# Variants of a minibinder against the transcriptional repressor DicA

The binder covers a mostly helical surface of DicA, a transcriptional repressor from Coriobacteriia. On this surface, a hydrophobic patch of methionine, valine and leucine lies beside polar loop residues, an aspartate and a cluster of basic side chains. All structures and binding outcomes described here come from computation, not from experiment.

Target sequence, possibly a single domain of the protein: MNGKLMKERRKELGMTQMDLAVRMGVQLSNVSSWERGARTASVPNLRKLAGILGVSMEELLADEPETAAV

Starting binder, 93 residues: SRRLINEAFTELERFSRSVIRLVKYGQEGLSHLLLDDFADSLQSVGVSKKDVKKILKYAKKMVKVYFKTGSKKKLKKVLNEAKEIAKELLKNN

Predicted starting complex, target first:
Amino acid sequence: MNGKLMKERRKELGMTQMDLAVRMGVQLSNVSSWERGARTASVPNLRKLAGILGVSMEELLADEPETAAV
Amino acid sequence: SRRLINEAFTELERFSRSVIRLVKYGQEGLSHLLLDDFADSLQSVGVSKKDVKKILKYAKKMVKVYFKTGSKKKLKKVLNEAKEIAKELLKNN
């Protein structure tokens, strides 16, 4: 998932990771791992993230594009 | 600068509230993640890594005091100490 986009949008809203974790109903470690790209959120959590952060689920699911395809 | 001091104060207040919430939701074992996010937030608003390290000493004290006592009053006292240190470190930036 695009953890960099998640972090950028969270900061624009003035939220700490703990603030987002509380709003999501998850643990701080879940938010931290999603932003680091260590894990991908479940579909229900991606939907909540998209709503809170004002982005689409497609934007959150997209990893950074590879610089060279062929 | 005054803007950087105000930004640091805002981040310190957000951190203080995050400490209270970490305890409220039973996640005390994750305090290192709270500190990492705080350090990142200070760097993002323009605080140097050197000054972040000095402010973090007080952020760790805030965690320790609140975990030990559960006292918002004692947490606020350390928060005010952290603000005074941040003001001194950042007044000439």
């Amino acid at each position: 998932m695009n953890g960099k986009l998640m972090k950028e949008r969270r900061k624009e809203l003035g939220m700490t990771q703990m603030d987002l974790a509380v709003r999501m109903g998850v643990q701080l470690s879940n938010v931290s791992s999603w932003e680091r790209g260590a894990r991908t959120a479940s579909v229900p959590n991606l939907r909540k993230l998209a709503g809170i952060l004002g982005v689409s689920m497609e934007e959150l699911l997209a990893d950074e594009p590879e610089t060279a395809a062929v | 600068s005054r803007r950087l001091i105000n930004e640091a104060f805002t981040e310190l207040e957000r951190f203080s509230r995050s400490v209270i919430r970490l305890v409220k939701y039973g996640q005390e074992g994750l305090s290192h993640l709270l500190l990492d996010d705080f350090a990142d937030s200070l760097q993002s608003v323009g605080v140097s890594k050197k000054d972040v390290k000095k402010i973090l000493k007080y952020a760790k004290k805030m965690v320790k005091v609140y975990f030990k006592t559960g006292s918002k009053k004692k947490l606020k006292k350390v928060l005010n100490e952290a603000k005074e240190i941040a003001k001194e470190l950042l007044k000439n930036n």

The binder meets DicA with helix 1, helix 2 and the loop between them. Each design is built on and compared with the baseline, the best design so far. Target residues are marked as such, and all others belong to the binder.

1. R14->S/S41->W changes an arginine that hydrogen-bonds to the backbone of target G14 and a serine that grazes target K11. Predicted affinity falls sharply, and no reliable binding mode emerges. Serine may be too short to reach the target loop, or tryptophan too bulky for its site.

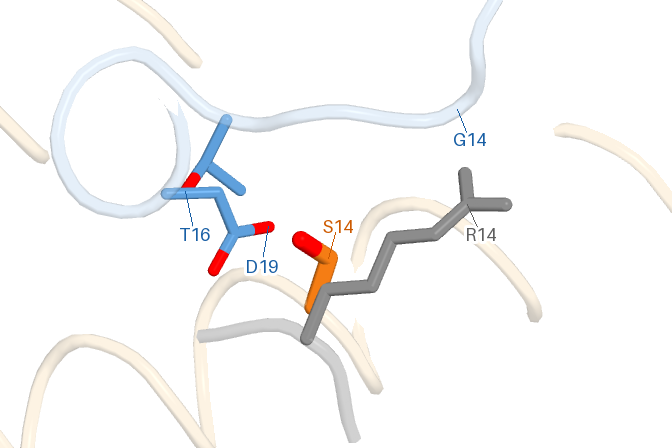
R14->S near target G14, T16 and D19, with the old side chain gray, the new one orange and target residues blue. Each close-up shows one of several predicted models, with close polar atoms joined by dashes; some don't hold up in repeat predictions, and the text doesn't count them.

2. R21->K/L34->F replaces an arginine that pairs with target D19 and rests on target M18 and V22, along with a leucine against target M18 and L28. The calculation strongly disfavors the pair and cannot place the binder with confidence. Charge and hydrophobicity are conserved, so side-chain shape probably matters here.

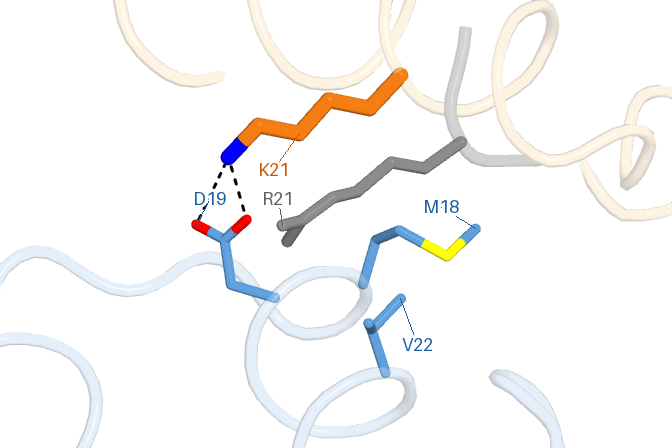
R21->K beside target M18, D19 and V22.

3. L30->Q/L34->I alters a loop leucine lying on target L28 and S29 and the helix 2 leucine on target M18 and L28. Predicted affinity increases, and this design becomes the baseline. Q30 stays against target L28 and adds hydrogen bonds to target Q27 and S29, including the serine's backbone, while I34 makes only light contact. Glutamine plausibly suits this polar rim better than leucine, although neither edit is tested alone.

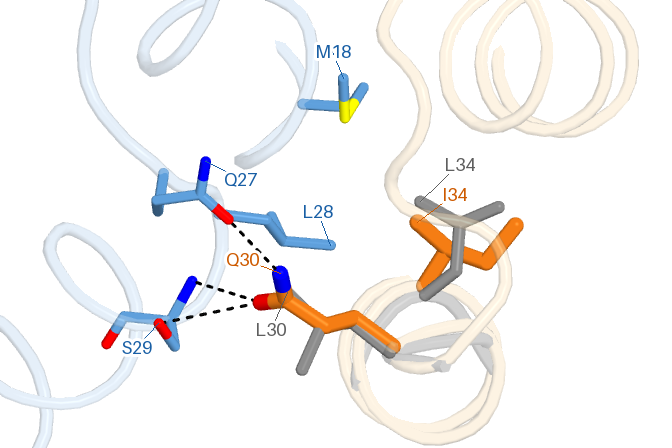
L30->Q/L34->I with target M18, Q27, L28 and S29.

4. R14->S/Q27->H edits the arginine on target G14 and T16 and the loop glutamine that touches target Q27 and bonds to the backbone of target L28. The design comes out far behind in the prediction. H27 hydrogen-bonds to target Q27, but the backbone bonds from these positions vanish, S14 only brushes target T16, and S18 loses its bond to that threonine. These losses likely outweigh the gain.

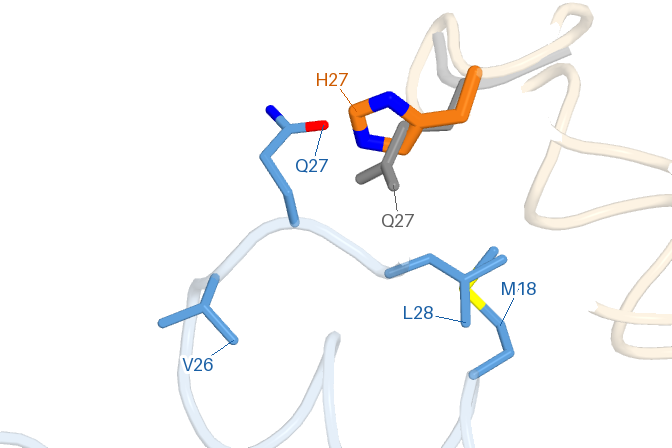
Binder Q27->H among target M18, V26, Q27 and L28.

5. S18->F/I34->V replaces a serine that bonds to target T16 and touches target M18, and trims an isoleucine lightly contacting target M18 and L28. Predicted affinity decreases steeply, leaving the pose uncertain. Phenylalanine cannot supply the hydroxyl's hydrogen bond and may crowd the interface.

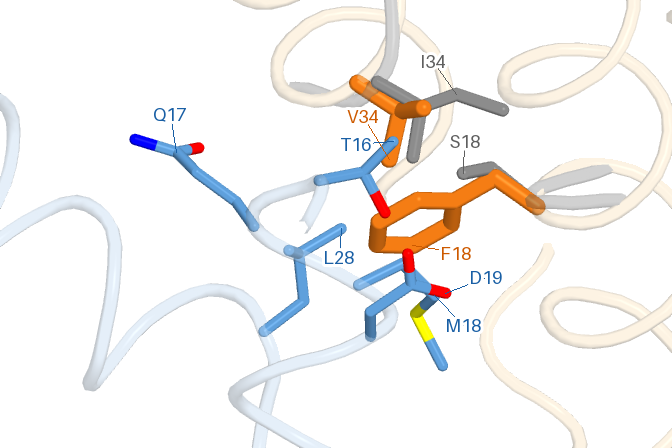
S18->F/I34->V laid onto the earlier pose, with target T16, Q17, M18, D19 and L28.

6. L33->V/D40->H shortens a leucine lying across target L28, S29 and S32 and removes an aspartate paired with target K7 and K11. The combination is expected to reduce affinity greatly. No dependable complex is modelled, and lost packing and lost charge pairing are both plausible causes.

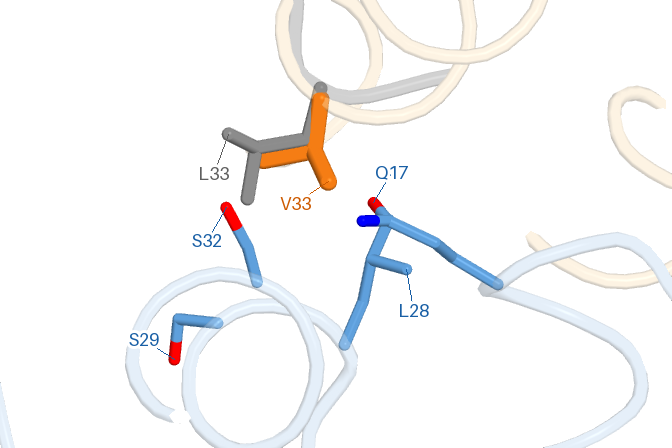
L33->V laid onto the earlier pose, with target Q17, L28, S29 and S32.

7. R21->W/D37->Q changes the arginine paired with target D19 and an aspartate that engages target R10 and the backbone of target Q17. Predicted affinity falls far below the baseline, with no settled pose. Neither replacement is charged, so the loss of salt bridges may be responsible.

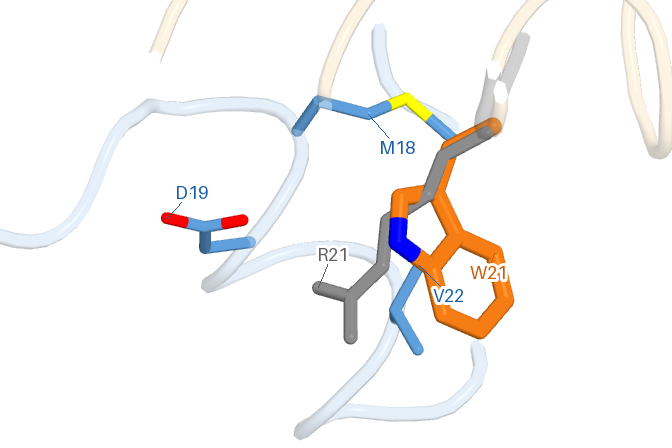
R21->W superposed on the earlier pose, with target M18, D19 and V22.

8. R14->P/D40->K substitutes the arginine on target G14 and T16 and the aspartate facing target K7 and K11. This design is heavily disfavored by the calculation, and its placement is unresolved. Proline may distort helix 1, while lysine probably repels the target's lysines.

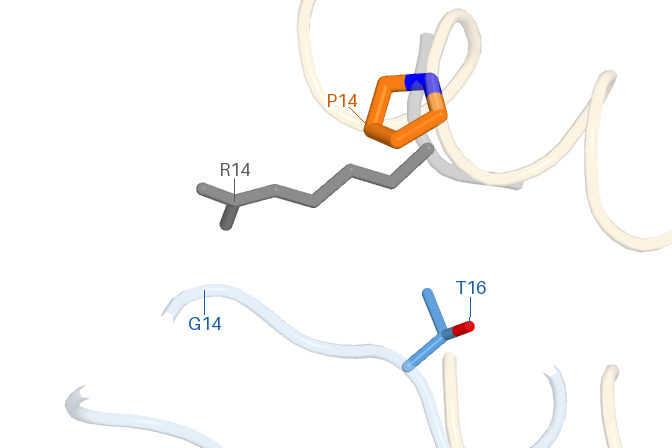
R14->P laid onto the earlier pose, with target G14 and T16.

9. R14->A/L33->K exchanges the same arginine and the leucine covering target L28, S29 and S32. A large decrease in predicted affinity follows, without a trustworthy pose. Alanine's side chain cannot bond to the target backbone, and lysine may be a poor partner for target L28.

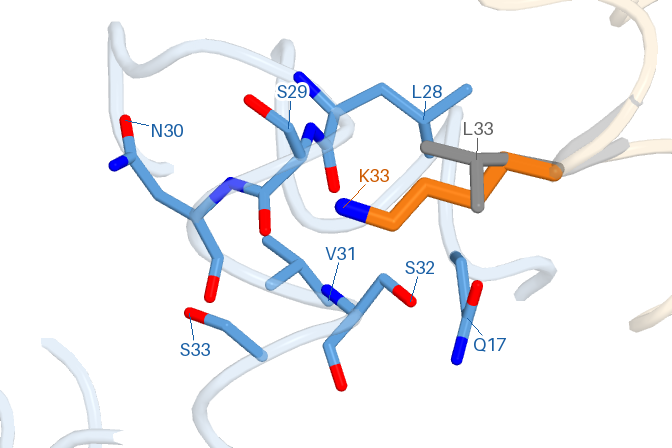
L33->K superposed on the earlier pose, with target Q17, L28, S29 and S32 among its neighbors.

10. Q27->Y/S41->W puts aromatic rings in place of the glutamine bonded to the backbone of target L28 and the serine near target K11. The pair comes out well behind in the prediction, and no clear binding mode is found. Both designs containing W41 fare very poorly, which suggests crowding, but neither isolates it.

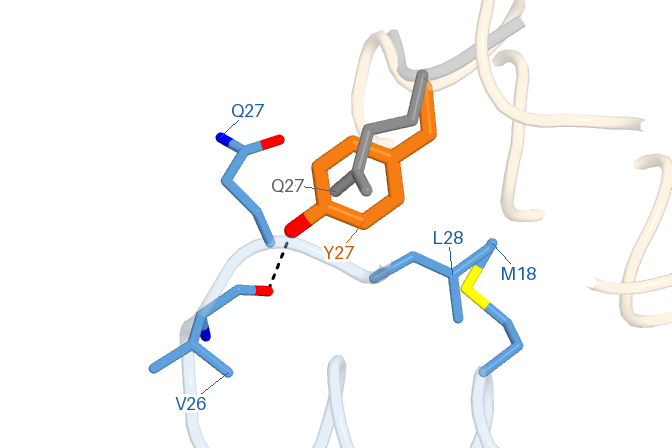
Binder Q27->Y near target M18, V26, Q27 and L28.

11. R14->L/S18->Y replaces the helix 1 residues that hydrogen-bond to target G14 and T16. Predicted affinity falls steeply, and the model offers no firm pose. Leucine lacks a polar tip and tyrosine holds its hydroxyl much farther out than serine, so the fit to this target loop is probably lost.

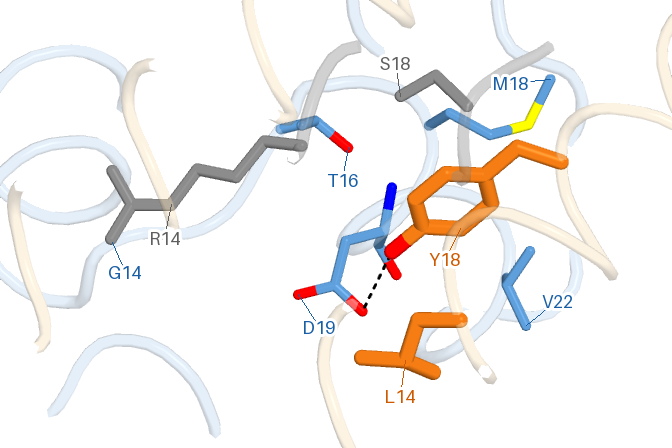
R14->L/S18->Y with target G14, T16, M18, D19 and V22.

12. S44->D/I85->F changes a serine hydrogen-bonded to target K11 and a helix 4 isoleucine with no lasting target contact. The calculation favors this design, and both edits enter the baseline. D44 forms a salt bridge with target K11, and R17 gains one with target D19, while F85 stays off the interface. Better charge pairing is a possible reason, but an indirect effect of F85 cannot be excluded.

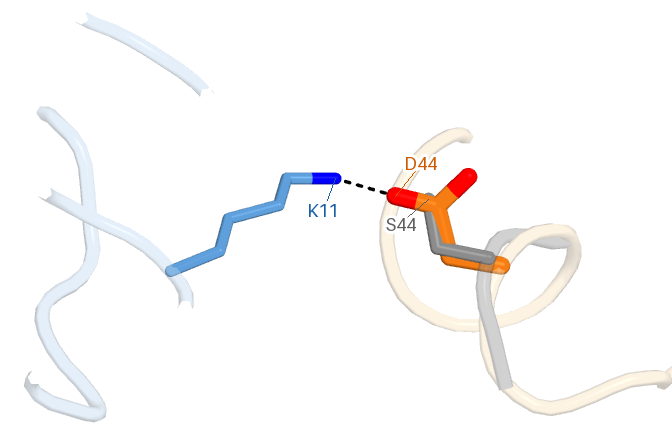
S44->D beside target K11.

13. R17->E/I34->K reverses the charge paired with target D19 and replaces the isoleucine skimming target M18 and L28. These edits are expected to reduce affinity severely, and the binder's position becomes uncertain. Glutamate likely repels the target aspartate, and lysine may be costly to bury beside the hydrophobic patch.

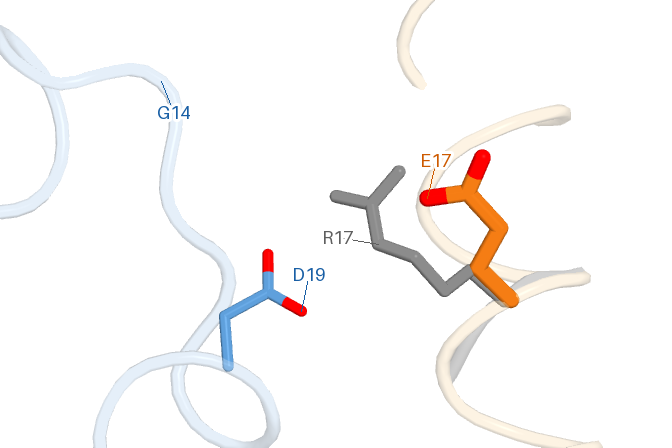
R17->E laid onto the earlier pose, with target G14 and D19.

14. S18->M/Y25->D edits the serine bonded to target T16 and the tyrosine resting on target M18 and V22. Predicted affinity decreases greatly, with no convincing pose. As with the other large residues at position 18, methionine may lack room, and aspartate would bring charge to a nonpolar surface.

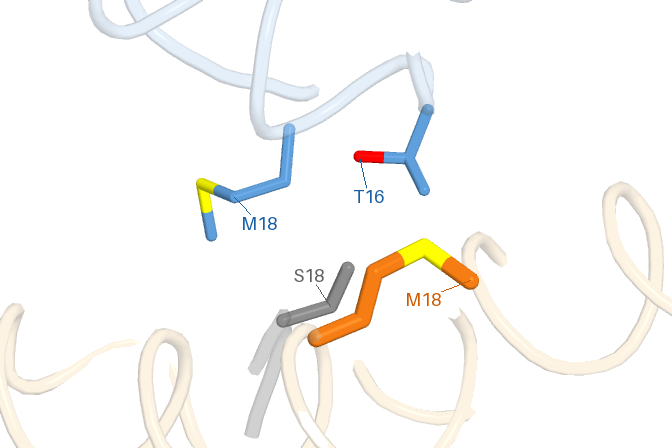
S18->M next to target T16 and M18.

15. L22->A/D44->S trims a leucine in faint contact with target M18 and L28 and reverts the aspartate paired with target K11. Predicted affinity is essentially unchanged, so the baseline stands. A22 grazes target M18, S44 hydrogen-bonds to target K11, and I34 settles against target L28. The salt bridge at position 44 thus appears dispensable in this setting, which cautions against crediting it alone for design 12.

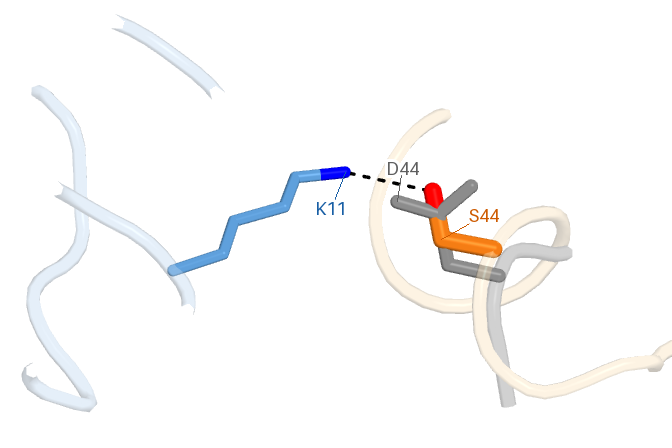
D44->S beside target K11.

16. R14->Y/D40->Y replaces the arginine on target G14 and T16 and the aspartate paired with target K7 and K11. The design comes out behind in the prediction. Y14 bonds to target R10 and the backbone of target M15, Y40 leans on target R36, and E11 pairs with target K11. This rearrangement apparently fails to repay the loss of the D40 and R17 salt bridges and of the S18 bond to target T16.

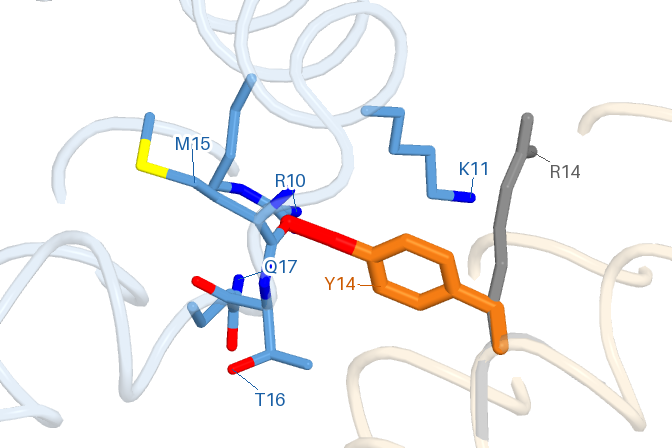
R14->Y with the old binder laid onto the new pose, showing target R10, K11, M15, T16 and Q17.

17. Y25->Q/Q27->S alters the tyrosine on target M18 and V22 and the glutamine contacting target Q27 and L28. Predicted affinity falls by a wide margin. Q25 touches target M18 and Q27 but not target V22, S27 scarcely reaches target Q27, and Q30 loses side-chain bonds and packing. The smaller residues seem to leave the loop poorly supported.

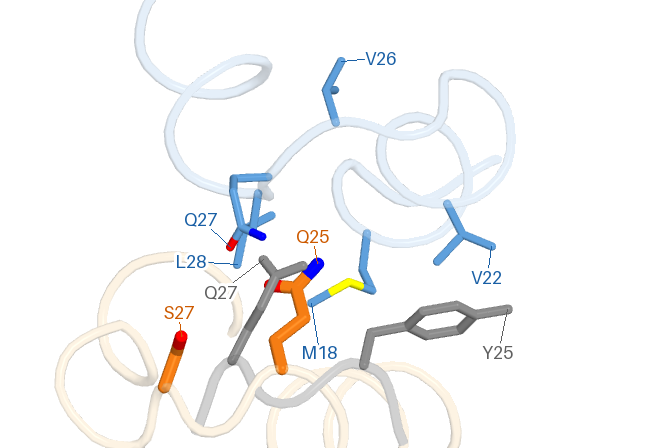
Binder Y25->Q/Q27->S with target M18, V22, V26, Q27 and L28.

18. Y25->F/Q27->M changes the same tyrosine on target M18 and V22 and the same glutamine on target Q27 and L28. The prediction puts this design about level with the baseline, which is retained. F25 preserves the ring's contacts, M27 lies against target M18, Q27 and L28, and Q30 takes over the bond to the backbone of target L28. The tyrosine hydroxyl therefore looks unnecessary, and a long, flexible side chain may suffice at position 27.

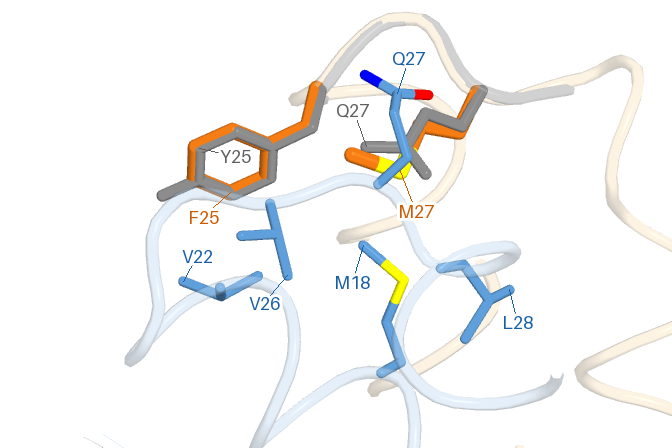
Binder Y25->F/Q27->M with target M18, V22, V26, Q27 and L28.

The best design overall is design 12, which carries L30->Q/L34->I/S44->D/I85->F. Its predicted affinity is far above that of the starting binder, and its interface is modelled with confidence.

Final sequence: SRRLINEAFTELERFSRSVIRLVKYGQEGQSHLILDDFADSLQDVGVSKKDVKKILKYAKKMVKVYFKTGSKKKLKKVLNEAKEFAKELLKNN

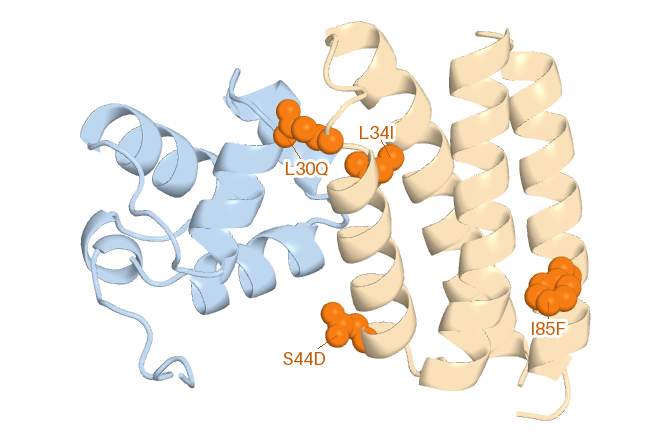
The final complex, with the target pale blue, the binder pale orange and side chains that differ from the start as orange spheres.

Because edits come in pairs, preferences at single positions are inferences. On helix 1, the predictions favor arginine at 14 to reach the backbone of target G14, a small hydroxyl side chain at 18 for target T16, and arginines at 17 and 21 around target D19. An aromatic ring at 25 covers target M18 and V22. In the loop, they favor glutamine at 30 for target Q27 and S29, and glutamine at 27, with methionine tolerated alongside F25.

On helix 2, the calculation favors leucine at 33 and an aliphatic residue such as isoleucine at 34 near target L28, followed by aspartates at 37 and 40 facing target K7, R10 and K11. Positions 22 and 44 appear more forgiving. The predictions argue against replacing R14, adding bulk at 18 or 41, shrinking 25 and 27 together, placing charge against the hydrophobic patch, and neutralizing or reversing the charges at 17, 21, 37 and 40.